Student: What is the target, and where is its site?

Tutor: It is a TIGR00725 family protein, possibly just one domain. The site combines hydrophobic strand and helix residues with loops bearing several charges. Every structure and binding outcome here is computed, and none is measured.

Student: Here is the target: MRKVIVSIIGPSQPSKEVAETAYQVGKLVGARGWVLLSGGRTGVAEWASRGAKESGGLTVGVLPEATPESANPYIDIAIPSGMHEARNFIVVNAADAVIAIGTSFGTISEMAMALRIGKFMVGLHIPKPFILPVREVDSPEEAVSIVAEYLEGRKR

And the starting minibinder, 92 residues long: MSEEERREEKEEEKKKLRGLFGDAHKSFVAFSRSLAEMQDELDRGELDVKDPLSEEDREALREILKNIPRDLKELFREFLESYAEELRKIDQ

Here is the predicted structure of the unmutated complex.
Amino acid sequence: MRKVIVSIIGPSQPSKEVAETAYQVGKLVGARGWVLLSGGRTGVAEWASRGAKESGGLTVGVLPEATPESANPYIDIAIPSGMHEARNFIVVNAADAVIAIGTSFGTISEMAMALRIGKFMVGLHIPKPFILPVREVDSPEEAVSIVAEYLEGRKR
Amino acid sequence: MSEEERREEKEEEKKKLRGLFGDAHKSFVAFSRSLAEMQDELDRGELDVKDPLSEEDREALREILKNIPRDLKELFREFLESYAEELRKIDQ
Repeated sequence: MRKVIVSIIGPSQPSKEVAETAYQVGKLVGARGWVLLSGGRTGVAEWASRGAKESGGLTVGVLPEATPESANPYIDIAIPSGMHEARNFIVVNAADAVIAIGTSFGTISEMAMALRIGKFMVGLHIPKPFILPVREVDSPEEAVSIVAEYLEGRKR
Repeated sequence: MSEEERREEKEEEKKKLRGLFGDAHKSFVAFSRSLAEMQDELDRGELDVKDPLSEEDREALREILKNIPRDLKELFREFLESYAEELRKIDQ
């Protein structure tokens, strides 16, 4: 059976608090033996990838460029797309579930894509009120636990 | 603005839009080839990775790579529909 694939989305220039949350989520994803998928670049993607690698998880990045050089240092498998921001659809659609950490215009567009296609998603550091119906949770542990519960339900 | 200036603006907008479509198409073709190459490397156990992949890792990566071509076709179809709609707006 294949490992669970969880996509992490979030700002490329996060606050320190958002970055720390991304790192902790990444550690938990890796510790569960899940594959961490991201856009493979900076910020939330980098911090989460670092956390996942430190926990022994596989990290995969779908890069905007056609070459792998822009991958953050914590990406095990770089998939260069050459599709720039359009590759964000691939990042969201390939996952079994999405964890959104923080907001930016880019992250909000990815949240909208996830909602449009019915991808299971939870959010951390989501401002209130928020215009998208994102299920907000209060901690990295809660986010990963809720994803795990969702995936257990799908198996049945 | 004169009628001729308006027509020239429409033609310039169409030219820019055609260039963007051509660039997007080239990108889709290039990415599809790169994915096929990476999938072949994975299947042959030749993918360049620091540590050997477990079988569960390989299965998950294979799933990611297998599904991307389908997602690309869907994304390109949506792009084509948007392209056609923008051309219609310019002519209106």

For the first round, evaluate I64V. Binder I64, in helix 2, packs against target strand residues I5 and V60.

Tutor: Predicted affinity decreases, and no reliable pose emerges. Valine is one carbon smaller, which may loosen the packing in this background.

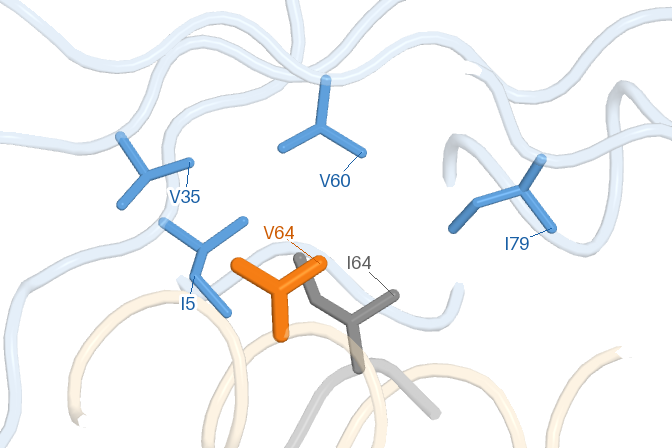
I64V beside target I5, V35, V60 and I79, with the old side chain gray, the new orange and target residues blue. The close-ups each come from a single predicted structure, whose polar contacts are dashed; the description keeps to bonds found in a majority of the models.

Student: Suppose we introduce F31L/I64K/L72F. Besides I64, that changes helix 1's F31, lying on target I79, P80, S81, M83 and I90, and helix 2's L72, on target M83. What happens?

Tutor: Predicted binding decreases, with the placement uncertain. Lysine among hydrophobic residues is plausibly costly, but the mutations aren't separated.

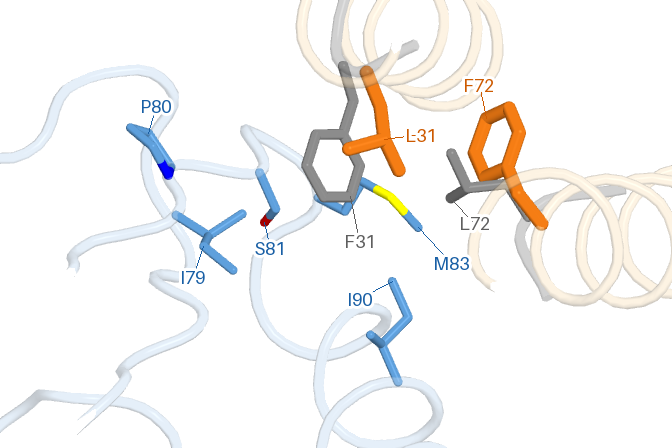
F31L/L72F overlaid on the earlier pose, near target I79, M83 and I90.

Student: Gain, loss or no change from F28H/I64M/L65W? Binder F28 touches target M83, while I64's neighbour L65 touches target I79.

Tutor: A predicted loss, without a dependable pose. Tryptophan may crowd the strand, though any of the three could be responsible.

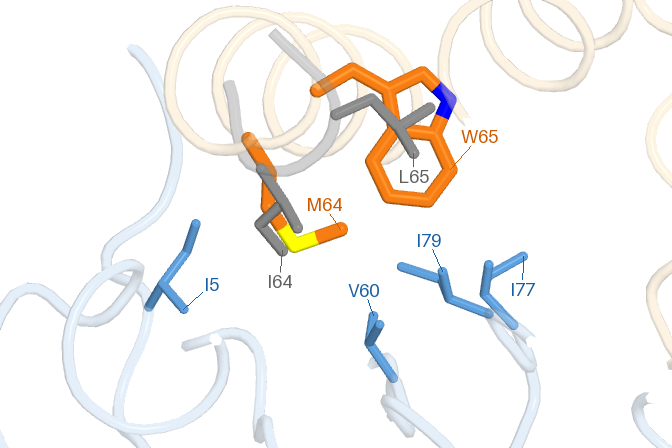
I64M/L65W with target I5, V60, I77 and I79.

Student: Better or worse after E63Q/D71A/F76M, all in helix 2? E63 touches target R2, D71 hydrogen-bonds to target N93, and F76 has no consistent partner.

Tutor: Better, by prediction, so this becomes the incumbent. Q63 adds target I5, A71 packs on target I90 and N93, and M76 still has no regular contact. Binder N67 hydrogen-bonds to target A94's backbone and binder E74 meets target F89, though binder L65 leaves target I79. Removing a charge beside I90 may help, but the credit belongs to the set.

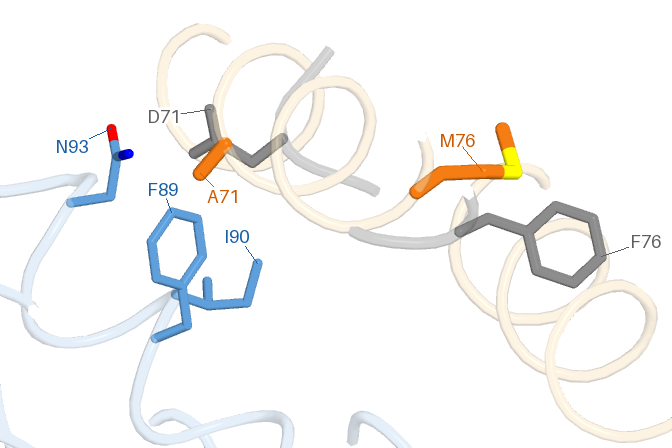
D71A/F76M with target F89, I90 and N93.

Student: How does F31M/L75V/E78Q affect recognition? F31 rests on target I79, S81 and M83. In helix 2, L75 packs on target F89 and E78 forms a salt bridge with target R116.

Tutor: Predicted recognition suffers greatly, and no pose is trustworthy. Glutamine cannot keep the salt bridge and valine has less reach, either of which might matter.

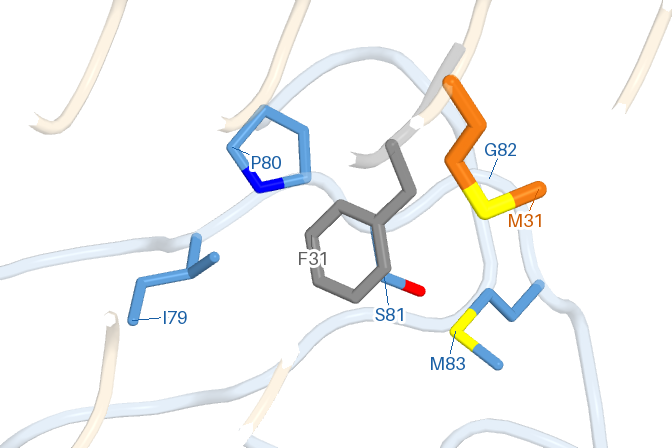
F31M beside the target stretch from I79 to M83.

Student: Evaluate L75F alone, replacing the leucine against target F89.

Tutor: Predicted affinity decreases. F75 still touches F89, so perhaps a rigid ring fits less comfortably than leucine.

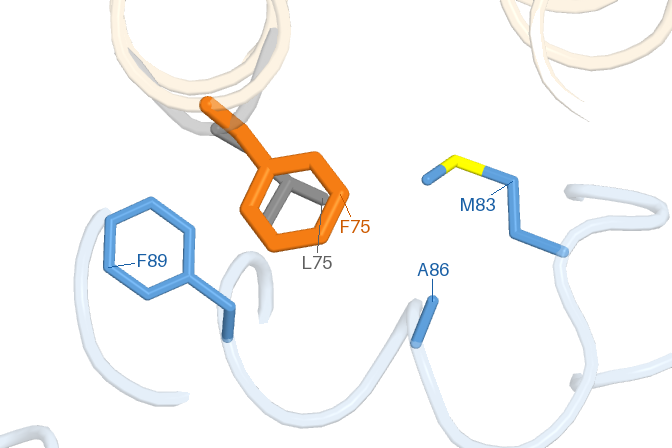
L75F with target M83, A86 and F89.

Student: What happens with F31N/I64V/A71G? F31 covers the patch around target I79, I64 sits on target I5 and V60, and A71 on target I90 and N93.

Tutor: Predicted binding drops sharply, leaving no convincing pose. All three remove hydrophobic surface, probably too much together.

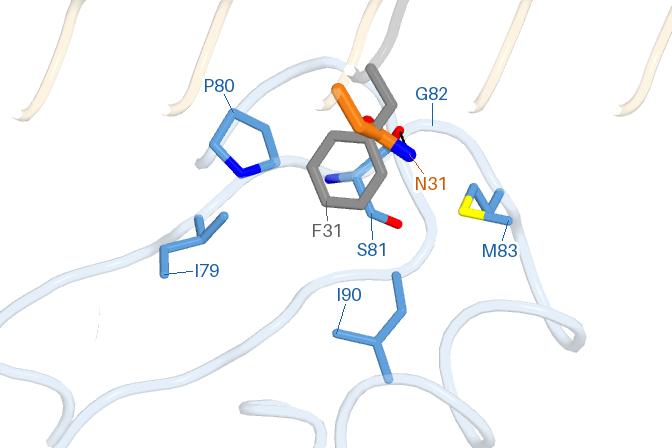
F31N with target I79, S81, M83 and I90.

Student: Gain or loss from L61A/E74D/L75K? Binder L61 touches target I77, E74 and L75 both touch target F89, and E74 hydrogen-bonds to target N93.

Tutor: A large predicted loss, with the pose unresolved. Shortening two side chains and putting a charge beside F89 could each contribute.

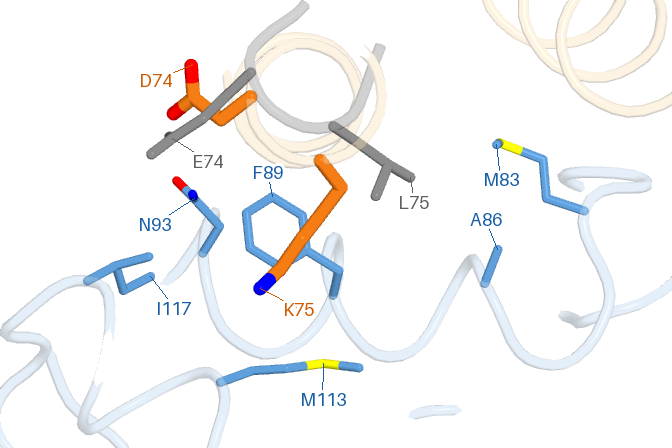
E74D/L75K overlaid on the earlier pose, near target F89 and N93.

Student: Better or worse after E56V/A71G/E74Q? Binder E56 touches target K3, A71 packs on target I90 and N93, and E74 on target F89, with its bond to N93.

Tutor: Worse, the prediction says. V56 keeps K3 and binder L53 gains target I77, but G71 only grazes F89 and N93, and Q74 keeps F89 without the hydrogen bond. A looser hold around N93 may explain it.

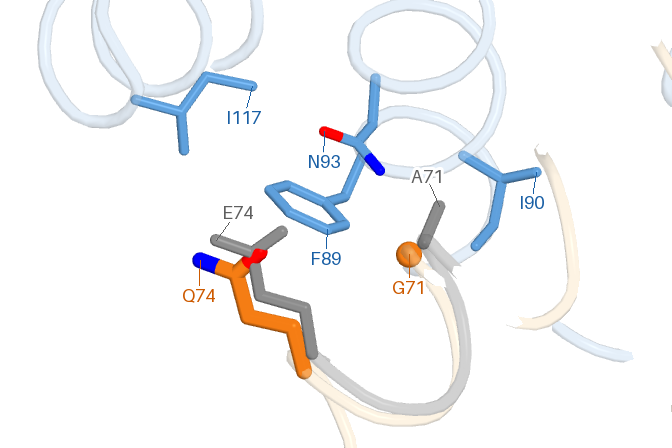
A71G/E74Q with target F89, I90 and N93.

Student: How does recognition respond to F28L/E59R/L75V? Binder F28 now just brushes target M83, E59 touches target R2, and L75 target F89.

Tutor: Predicted recognition suffers badly. Each new residue packs on the same partner, so the contacts don't explain it. Arginine beside R2 and the shorter valine are both suspects.

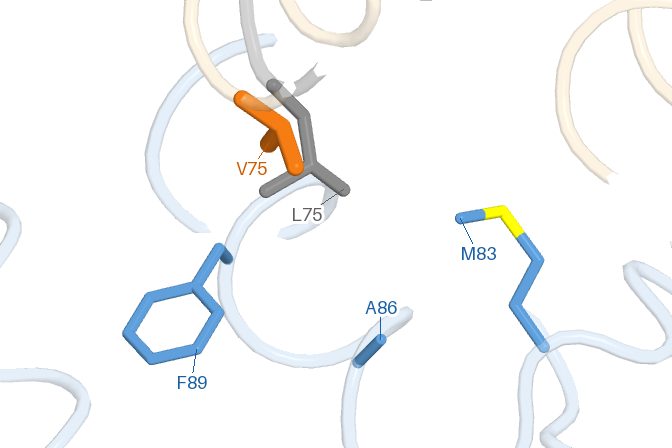
L75V with target M83, A86 and F89.

Student: Evaluate E56R, where the binder's glutamate lies against target K3.

Tutor: Predicted affinity decreases. R56 puts a positive charge near K3, binder D57 loses its salt bridge to that lysine, and binder V49 leaves target I77. Repulsion is the likely cause.

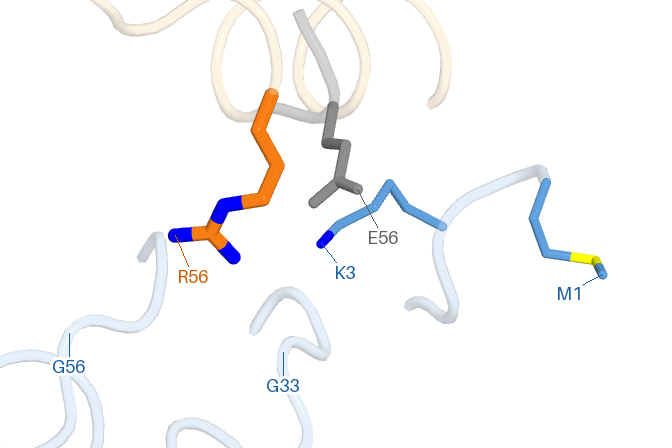
E56R with target M1 and K3.

Student: Suppose the leucine on target F89 becomes tyrosine, L75Y. What happens?

Tutor: Predicted binding decreases, although Y75 reaches target M83 and A86 as well as F89. As with phenylalanine, the ring may fit poorly. Touching more residues need not mean packing better.

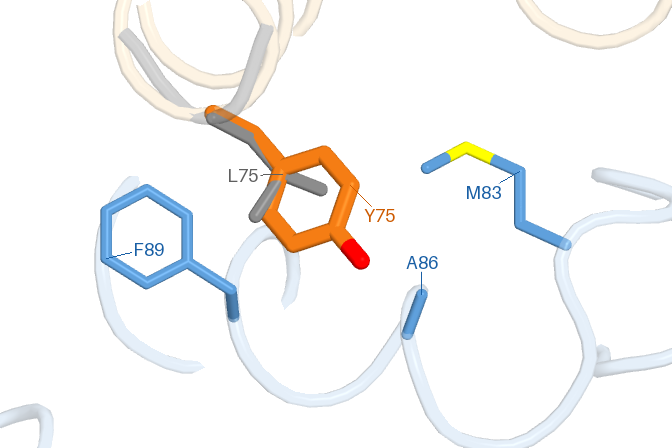
L75Y with target M83, A86 and F89.

Student: Gain or loss from D57A/A60Y/L75W? Binder D57 pairs with target K3 and touches target L58, A60 skims target K3, I5 and V35, and L75 meets target F89.

Tutor: A large predicted loss, with no credible placement. Two bulky rings may crowd the interface just as an ion pair disappears.

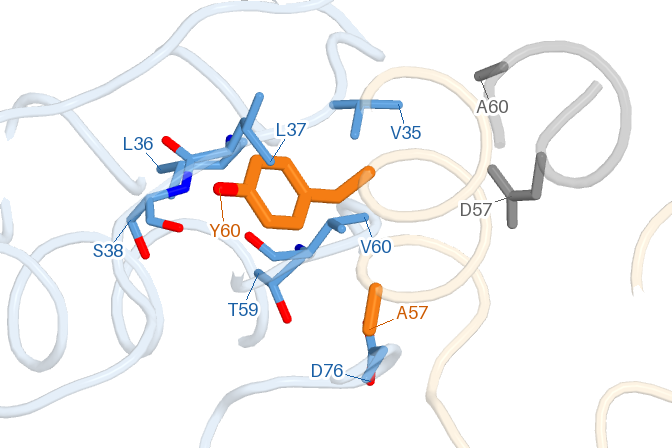
D57A/A60Y overlaid on the earlier pose, near target V35, L37 and V60.

Student: Better or worse after I64V on the present incumbent? I64 still packs on target I5 and V60.

Tutor: Better in this prediction, and it is carried forward. V64 keeps both partners, and binder R70 hydrogen-bonds to target N93's side chain and backbone, despite nearing the positive target K119. Binder V49 leaves target I77, and binder D57 loses its bridge to target K3. The same mutation hurt before E63Q/D71A/F76M, so perhaps those changes let a smaller residue seat the helix more snugly.

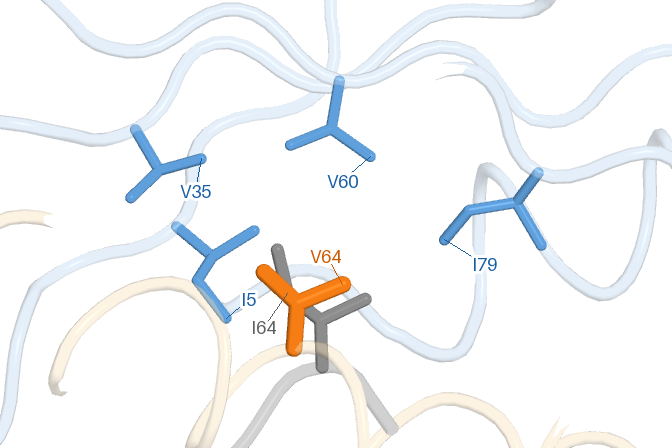
I64V with target I5, V35, V60 and I79.

Student: How does E74Y affect recognition? Binder E74 lies on target F89 and hydrogen-bonds to target N93.

Tutor: Predicted recognition suffers. Y74 touches F89 and target I117, and binder D57 regains its bridge, but positions 74 and 70 both lose their bonds to N93, and binder V64 leaves target V60. The polar network seems worth more than the added ring.

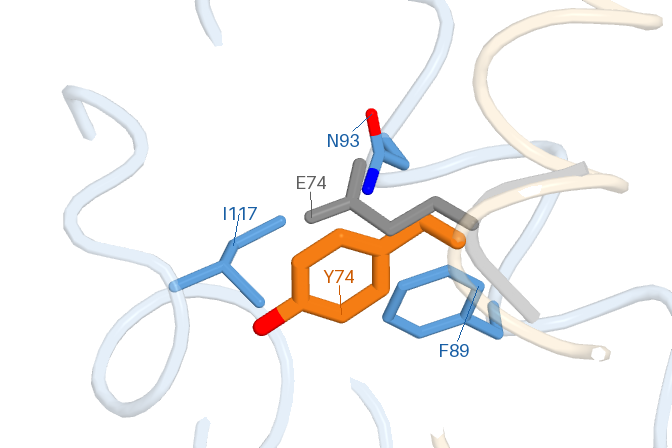
E74Y with target F89, N93 and I117.

Student: Evaluate S27R/F28G/F31M, in helix 1. S27 scarcely reaches target G82, F28 packs on target M83, and F31 on target I79, S81 and M83.

Tutor: Predicted affinity increases, giving a new incumbent. R27 hydrogen-bonds to G82's backbone and packs on M83, which G28 hardly touches. M31 meets target S81 and I90. Binder L35 gains target I79, binder M38 gains target I77, and binder D51 forms a salt bridge with target K53. Shedding two rings may let the helix settle differently. F31M also appeared in a losing set, so it earns no individual credit.

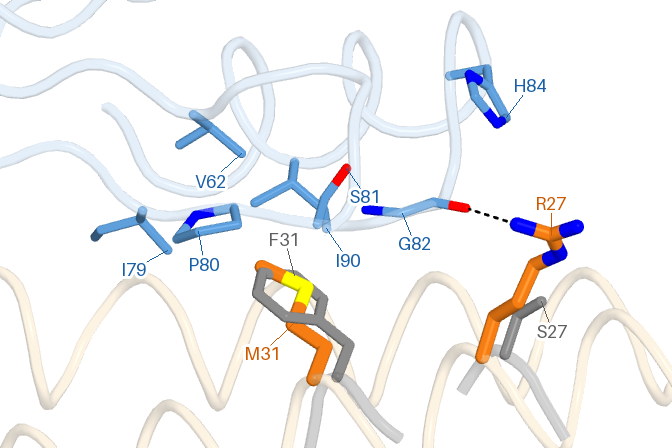
S27R/F31M with target S81, G82 and I90.

Student: Which design is best overall?

Tutor: This incumbent, carrying S27R/F28G/F31M/E63Q/I64V/D71A/F76M. It is predicted to bind far better than the start, with a confidently modelled interface.

Its sequence is: MSEEERREEKEEEKKKLRGLFGDAHKRGVAMSRSLAEMQDELDRGELDVKDPLSEEDREALRQVLKNIPRALKELMREFLESYAEELRKIDQ

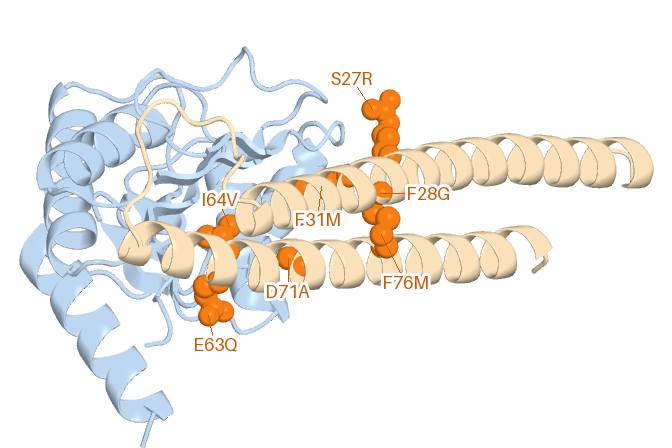
The final complex, with the target pale blue, the binder pale orange and side chains changed from the start as orange spheres.

Student: What does this target want from a binder?

Tutor: The predictions favor mostly aliphatic packing. Binder L35, M38 and L61 cover target I77 and I79, while V64 sits on target I5, V35 and V60, with its best size depending on the background. Binder M31, I68, A71, L72 and L75 gather around target I90. Position 75, also against target F89, prefers leucine to the rings tested singly.

Polar groups secure the edges: binder R70 and E74 bond to target N93, while binder R27 and N67 bond to the backbone of target G82 and A94. Acidic binder residues 51, 56 and 78 pair with target K53, K3 and R116.

The predictions argue against a positive charge at binder 56 and aromatics at 74 or 75. Less certainly, since they appear only in combinations, avoid lysine at 64 or 75, valine at 75 and glycine at 71.